# A nanobody against a bacterial DUF2853 domain

This site poses a problem of mixed chemistry. Its mostly helical surface sets aliphatic and aromatic side chains beside histidines, acids and bases, so a binder has to cover nonpolar surface without stranding polar groups away from water. The target is a bacterial DUF2853 domain-containing protein, possibly just one domain of it, and the binder is a 123-residue nanobody.

Target sequence: MSNYAESIERFVDNVNTAAIEGLVKHLGIALRNPDSATVAASDESELATIRDGFCAKHLEMGAEEADAAIAKVAETMKHDTAKCRVTFYYLLAEAAGKLEKFA

Starting nanobody: QVQLQESGGGLVQAGGSLRLSCAASERTIHFASSGWFRQAPGREREFLAQILWIGGTTYYAESVKDRTTISRDNAKNTVYLEMNNLNADDTGIYFCAADLDLFELDPNTVDYWGQGTQVTVSS

The predicted pose of the binder on its target:
């Protein structure tokens, strides 16, 4: 099992571990299956799920703002062949200034 | 607009089974998660089961997991609930739920609810 904080530290200096734990708790059973524990950034329907679900509901982003944030995080993680969903969501929440909602 | 419609409710004898379905009116909505709740008279809605559309992982309330199956048919945009060995405590209104995100279903944040279907278990 990978260490989520260790994965996120590749992209940020000061990891909010309480926010990681909150994201893990909320994602729940989605983390038990590789298909749902990773983000397929080339799959438009999966990105739409992130835009219309996580970004809209929990980060309070409009669709245009969410699309831009998702694209930026996907670029940041471009060298991860299997993009960890917790890491992806963490970076989105940080960009939105909403990490504390999960702590 | 999106409507979830449950079917398959009604009167069932104790020891029997229920088989419910929940169909969405709009096929362009990409649900991330679907599930079932139920509500007995005078009680709060009780979680029964959840299925993720990505990967198909299922999760069941401990109280019913030994006799309950949730499943889906992606082509029909339909979610099913089967529960066996019914007793009087299973009487109530059964609700289909659907969410746009992958988070565990929370009755306070569910994006879409069905209208509910009555299941009555007779002795």
């Amino acid at each position: 099992m990978s260490n989520y904080a260790e994965s996120i530290e590749r992209f940020v200096d000061n990891v909010n571990t309480a926010a990681i734990e909150g994201l893990v708790k909320h994602l729940g059973i989605a983390l038990r299956n590789p298909d749902s524990a990773t983000v397929a950034a080339s799959d438009e329907s999966e990105l739409a799920t992130i835009r219309d679900g996580f970004c809209a509901k929990h980060l309070e982003m409009g669709a245009e703002e969410a699309d831009a944030a998702i694209a930026k995080v996907a670029e940041t993680m471009k060298h991860d062949t299997a993009k960890c969903r917790v890491t992806f969501y963490y970076l989105l929440a940080e960009a939105a200034g909403k990490l504390e909602k999960f702590a | 607009q999106v409507q979830l419609q449950e079917s398959g409710g009604g009167l069932v004898q104790a020891g029997g089974s229920l088989r419910l379905s929940c169909a969405a009116s709009e096929r362009t909505i990409h649900f991330a998660s679907s599930g079932w709740f139920r509500q007995a008279p005078g009680r709060e809605r009780e979680f029964l089961a959840q299925i993720l559309w990505i990967g198909g992982t299922t999760y069941y309330a401990e109280s019913v997991k030994d006799r309950t199956t949730i499943s889906r048919d992606n082509a029909k945009n339909t979610v099913y609930l089967e529960m066996n060995n019914l007793n009087a405590d299973d009487t109530g209104i059964y609700f289909c739920a659907a969410d746009l995100d992958l988070f565990e279903l929370d009755p306070n944040t569910v994006d879409y609810w069905g209208q509910g279907t009555q299941v009555t278990v007779s002795s």

All structures and binding outcomes here come from scoring predicted interfaces, not from measurement. Numbering runs sequentially along each chain and follows no antibody scheme. Residues belong to the binder unless marked as the target's, and CDR1, CDR2 and CDR3 are its binding loops. Each trial is made from, and compared with, the best design so far.

## The CDR2 patch and CDR3 near the target's Lys57

Q: What does Tyr59→Trp do in CDR2?

A: The predicted effect is neutral, and the change is not kept. Tyrosine rests against the target's Ile29, while tryptophan also reaches the target's Arg32. That extra coverage brings no evident benefit.

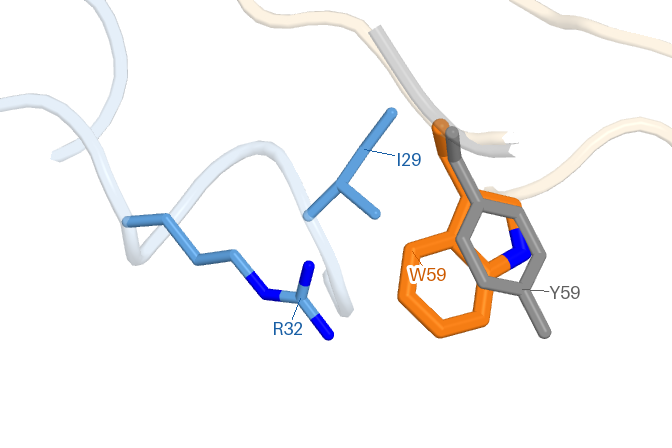
Tyr59→Trp beside target Ile29 and Arg32, with the old side chain gray, the new one orange and target residues blue. The close-ups each come from a single predicted structure, whose polar contacts are dashed; the description keeps to bonds found in a majority of the models.

Q: How does Leu52→Glu fare in CDR2?

A: It ranks lower and is dropped. Leucine covers the target's Ile29 and Ala30, whereas glutamate leaves them and hydrogen-bonds to the target's Ser36. Packing also disappears between Ile54 and that serine, and between Asp101 and the target's Lys57. One polar bond seems a poor exchange for a nonpolar fit.

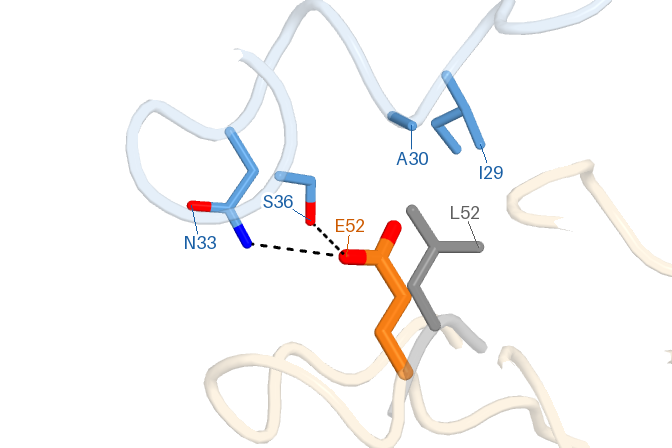
Leu52→Glu with target Ile29, Ala30, Asn33 and Ser36.

Q: What follows from Asp101→Tyr in CDR3?

A: The change is predicted to diminish binding sharply and is rejected. Aspartate lies against the target's Gly53 and Lys57, forming a salt bridge with that lysine and a hydrogen bond with the target's His58. With tyrosine, the nanobody cannot be placed reliably. A bulky neutral ring probably suits neither the space nor these polar partners.

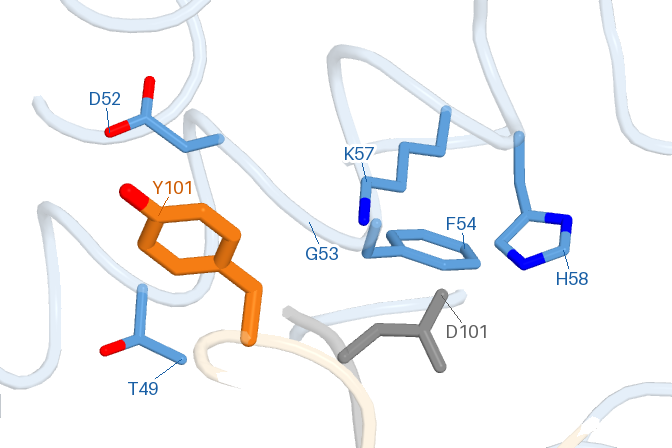
Asp101→Tyr among target residues including Gly53, Lys57 and His58.

Q: What about Thr57→Phe in CDR2?

A: It ranks about level, so threonine stays. Threonine only grazes the target's Ile29 and Asn33, while phenylalanine presses against both and the target's Arg32. Elsewhere, Asp99 loses its salt bridge to the target's Lys57. The gain and loss may cancel, or both may matter little.

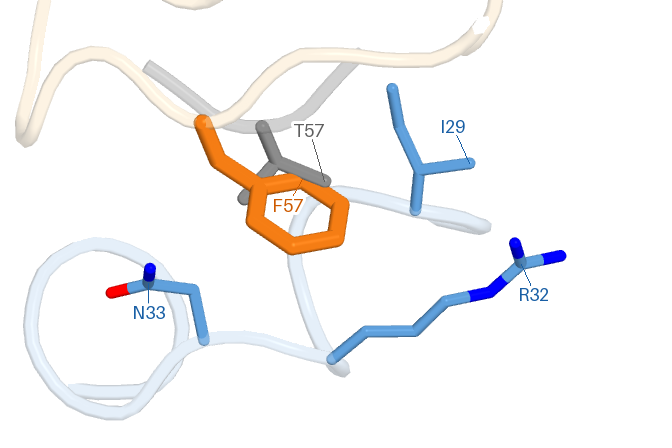
Thr57→Phe near target Ile29, Arg32 and Asn33.

Q: How does Tyr59→His compare in CDR2?

A: This is a better predicted binder and becomes the best design so far. Both rings lie against the target's Ile29, so the contacts do not explain the gain. Since tryptophan offered nothing, a compact ring may simply fit here more easily.

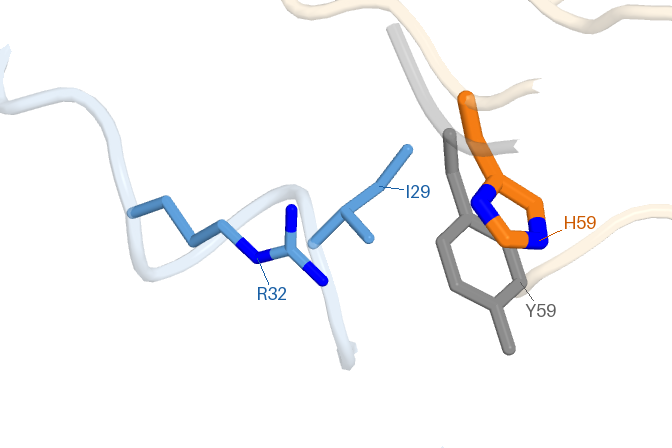
Tyr59→His beside target Ile29 and Arg32.

## CDR1 and its neighbouring loops

Q: What comes of Phe31→His + Leu100→Asn, in CDR1 and CDR3?

A: The pair is expected neither to help nor to hurt, and is set aside. Neither residue at 31 holds a steady target contact, and asparagine meets the target's Asp52 as leucine does. Asp101 loses its packing and salt bridge with the target's Lys57, and Phe103 leaves the target's Phe102. The contacts do not show why these losses are tolerated.

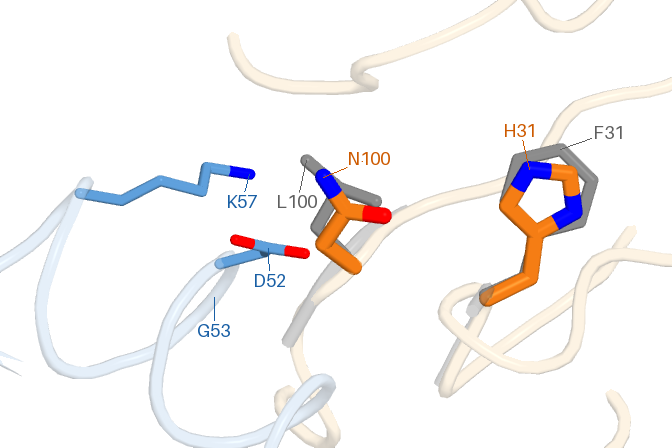
Phe31→His + Leu100→Asn, with target Asp52, Gly53 and Lys57.

Q: What happens with the charge reversal Asp99→Lys in CDR3?

A: The predicted effect is positive, and Lys99 is carried forward. A salt bridge to the target's Lys57 gives way to two positive charges close together, and Ile54 loses contact with the target's Asp35. These contacts cannot account for the gain. With Asp101 and Asp111 also available to that lysine, Asp99 may be redundant.

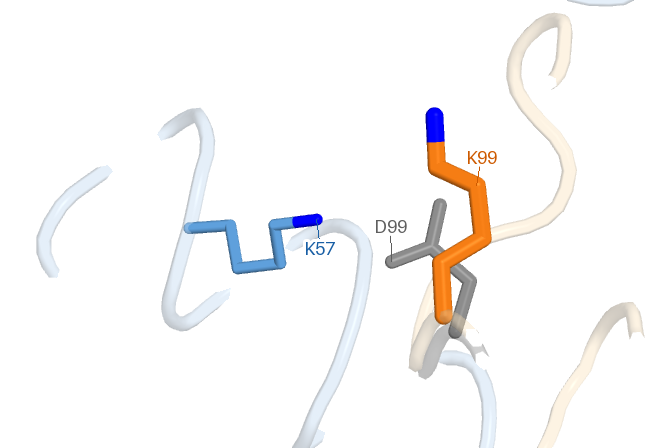
Asp99→Lys next to target Lys57.

Q: How does Gln50→Phe do in CDR2?

A: It is a much poorer predicted binder and is discarded. Both side chains touch the target's Ile29, but contacts shift elsewhere. The binder's own Ile29 gains packing with the target's Ser45 and a backbone hydrogen bond to its Thr49, and Leu100 meets the target's Asp52. Meanwhile His30 leaves that serine, and Lys99 and Asp101 ease away from the target's Lys57. The rigid ring may be pushing the loops out of position.

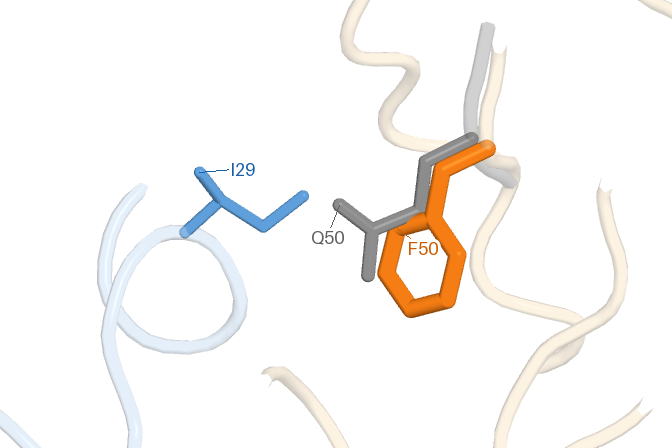
Gln50→Phe beside target Ile29.

Q: What is the effect of Ser33→Ala + Leu105→Phe, in CDR1 and CDR3?

A: The pair is predicted to boost binding greatly, and both changes are kept. Neither position touches the target steadily, before or after. However, Leu102 now packs against the target's Leu27 and Ala30, and Glu104 gains a hydrogen bond to the target's His26. This suggests better seating of CDR3, though neither change can be credited alone.

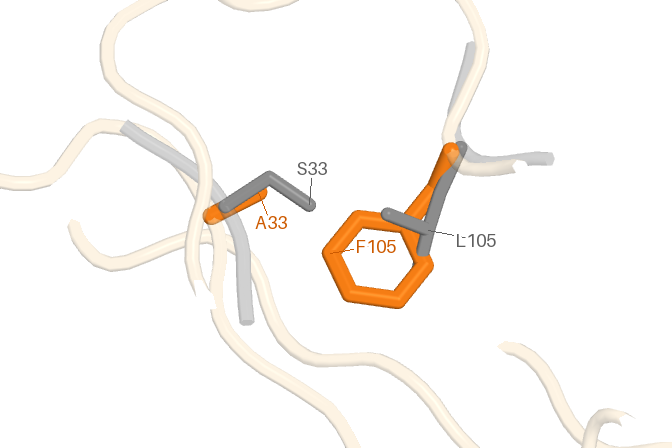
Ser33→Ala + Leu105→Phe, with no target residue close enough to draw.

## Polar contacts of CDR3 and the CDR2 edge

Q: What does the charge reversal Glu104→Lys do in CDR3?

A: It is expected to hurt and is not adopted. Glutamate both rests against and hydrogen-bonds to the target's His26, whereas lysine makes only a bond between backbones. Leu102 also slips off the target's Leu27. A carboxylate can accept a hydrogen bond from histidine, which a charged amine cannot.

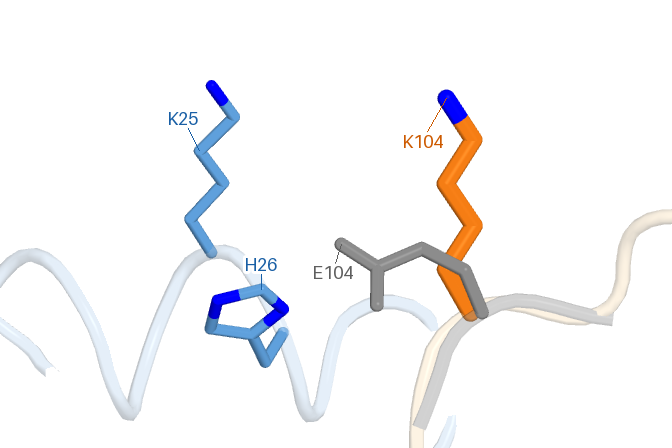
Glu104→Lys near target Lys25 and His26.

Q: Where does Leu52→Phe + Gly55→Glu, both in CDR2, rank?

A: It ranks far lower, and neither change stays. Phenylalanine covers the target's Ile29 and Ala30, as leucine does. Glutamate trades glycine's backbone hydrogen bond to the target's loop residue Asn33 for packing with the target's Asp35 and a hydrogen bond to its Ser36. Thr57 shifts from the target's Ile29 to its Asn33, while His30 and Ile54 leave the target's Ser45 and Ser36, respectively. Added bulk, lost glycine flexibility or neighbouring acids could each be responsible.

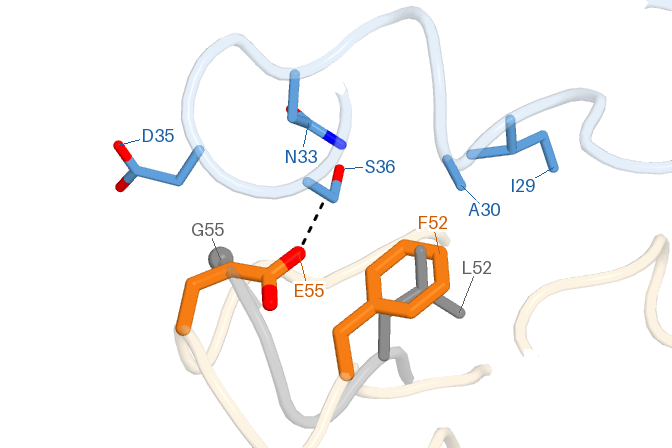
Leu52→Phe + Gly55→Glu with target Ile29, Ala30, Asn33, Asp35 and Ser36.

Q: How does Asp101→Tyr fare in the present CDR3?

A: The predicted effect is strongly negative, so aspartate remains. It nestles against the target's Gly53, Lys57 and His58, with the same salt bridge and hydrogen bond as before. Tyrosine again yields no dependable placement, suggesting that the intervening changes have not relaxed this position's requirements.

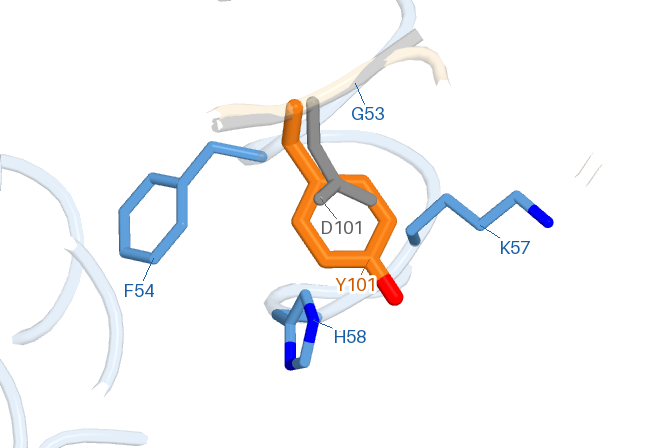
Asp101→Tyr with target Gly53, Phe54, Lys57 and His58.

Q: What about Ala32→Val + Asp111→Asn, in CDR1 and CDR3?

A: The result is a poorer predicted binder and is not kept. Valine packs against the target's Thr49, which alanine only brushes. Asparagine gives up aspartate's salt bridge and scarcely reaches the target's Lys57. Asp101 stops packing against that lysine, and His30 and Ile54 leave the target's Ser45 and Glu46, respectively. The missing charge is a plausible cause, but valine may contribute.

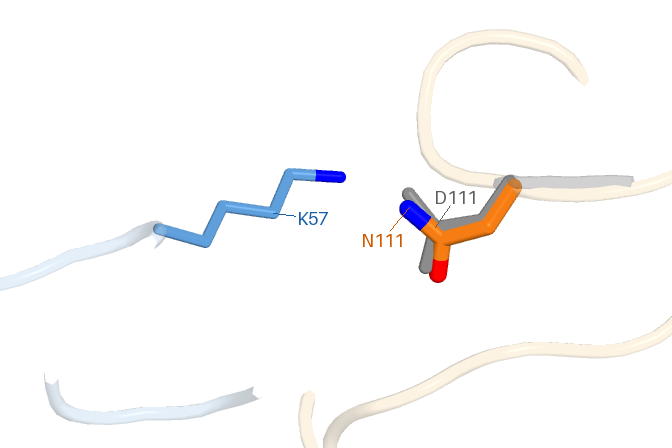
Asp111→Asn beside target Lys57.

Q: What follows from Thr57→Ile + Asp101→Arg, in CDR2 and CDR3?

A: Together they are expected to hurt badly, and both are dropped. Threonine touches the target's Ile29 and aspartate pairs with its Lys57 and His58, but the variant's pose is too uncertain to assign contacts. A long cation facing lysine is the likelier problem, given the tyrosine results, although this trial does not isolate it.

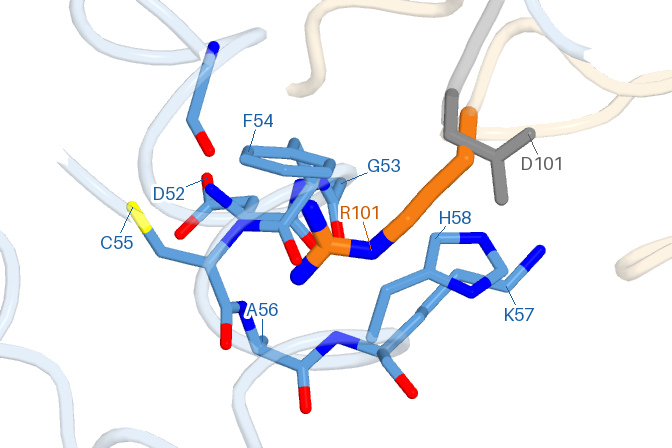
Asp101→Arg, with the variant laid onto the earlier design's pose, near target Gly53, Lys57 and His58.

## The middle of CDR3 and the loops beside it

Q: How does Glu104→Leu do in CDR3?

A: It is predicted to diminish binding, and glutamate stays. Leucine still rests against the target's His26, but can hydrogen-bond only through its backbone. Leu102 loses the target's Leu27 and Ala30, and Lys99 moves away from the target's Lys57. Lysine and leucine both lack a carboxylate, which suggests that glutamate's bond helps hold this stretch in place.

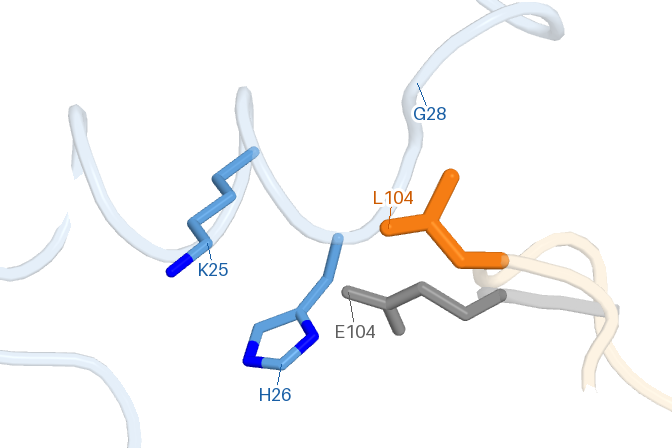
Glu104→Leu near target Lys25, His26 and Gly28.

Q: What comes of Gly55→Gln + Asp101→Gly, in CDR2 and CDR3?

A: The pair ranks much lower and is rejected. Glutamine touches the target's Ser36, but the backbone bond to its Asn33 is gone. Gly101 merely skims the target's Gly53, with no side chain for its Lys57 or His58. Ile54 moves from the target's Ser36 to its Ser45, which His30 leaves, and Thr57 loses the target's Ile29. Both changes remove polar links, so either could contribute.

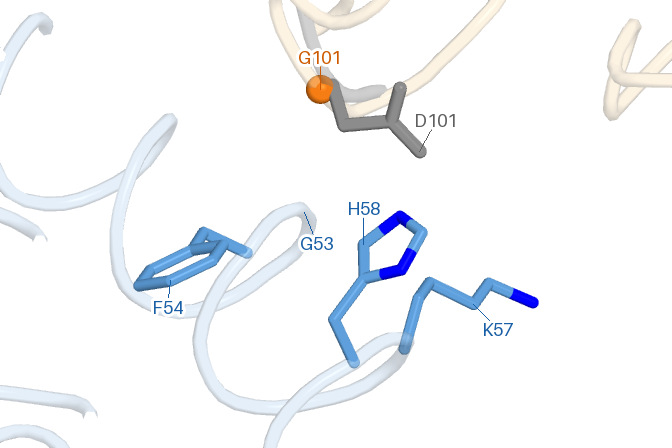
Asp101→Gly with target Gly53, Phe54, Lys57 and His58.

Q: What does Phe31→Asn do in CDR1?

A: Its predicted effect is strongly negative, and it is discarded. Phenylalanine only grazes the target's Thr49, and asparagine has no steady contact. Yet Leu102 loses the target's Leu27, and Glu104 its hydrogen bond to the target's His26. The ring may support the loops from within, a role histidine could have filled in the earlier paired trial.

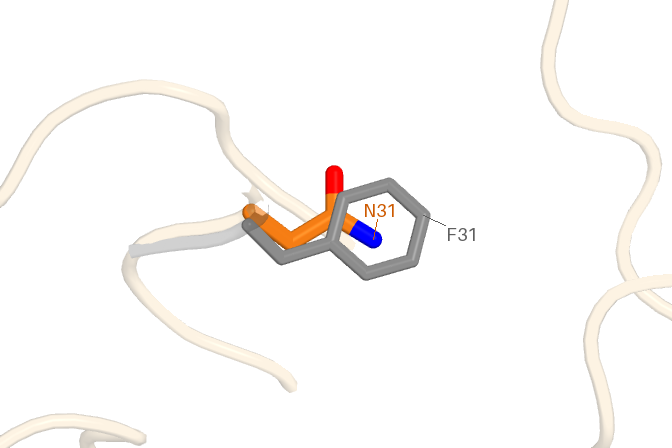
Phe31→Asn, with no target residue close enough to draw.

Q: How does Phe103→Ser fare in CDR3?

A: It gives a poorer predicted binder and is not adopted. Phenylalanine sits among the target's His26, Leu27, Phe54, His58, Tyr89 and Phe102, while serine reaches only His26. Glu104 also loses its packing and hydrogen bond with that histidine. A small polar side chain presumably leaves this largely aromatic pocket unfilled.

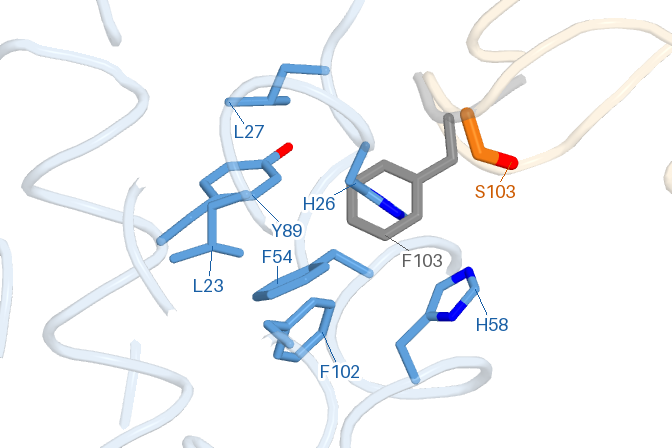
Phe103→Ser with target Leu23, His26, Leu27, Phe54, His58, Tyr89 and Phe102.

## The whole interface

The best design overall carries Ser33→Ala + Tyr59→His + Asp99→Lys + Leu105→Phe. It ranks far higher than the start, and its interface is predicted with confidence.

Final nanobody: QVQLQESGGGLVQAGGSLRLSCAASERTIHFAASGWFRQAPGREREFLAQILWIGGTTHYAESVKDRTTISRDNAKNTVYLEMNNLNADDTGIYFCAAKLDLFEFDPNTVDYWGQGTQVTVSS

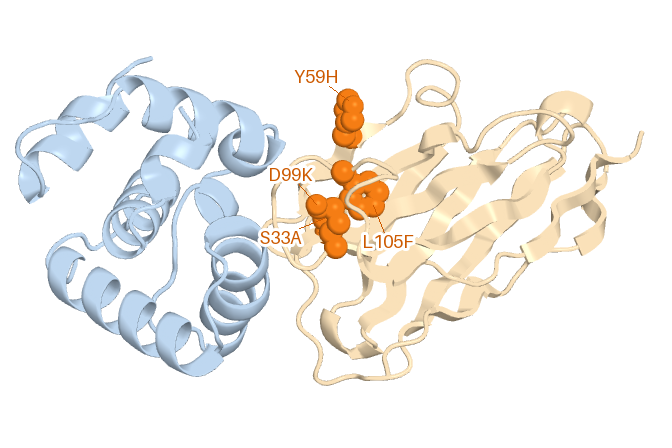
The final complex, with the target pale blue, the binder pale orange and side chains that differ from the start as orange spheres.

The predictions favor an interface carried by the middle of CDR3. It needs a small acid at 101 for the target's Lys57 and His58, an aromatic ring at 103 for the pocket, and glutamate at 104 for the target's His26. Leu102 adds nonpolar contact with the target's Leu27 and Ala30. Asp111 also pairs with the target's Lys57 and seems worth keeping, while lysine is preferred to aspartate at 99.

In CDR2, the predictions favor leucine at 52 over the target's Ile29 and Ala30, glutamine at 50 and histidine at 59. Glycine is the cautious choice at 55, where replacements appear only in pairs. Away from direct contact, they favor a ring at 31 and Ala33 together with Phe105.

The changes to avoid, by these predictions, are bulk at 50 or 101, an acid at 52, loss of the acid at 101 or 104, and small polar residues at 31 or 103. Larger rings at 57 or 59 touch more of the target without any predicted gain.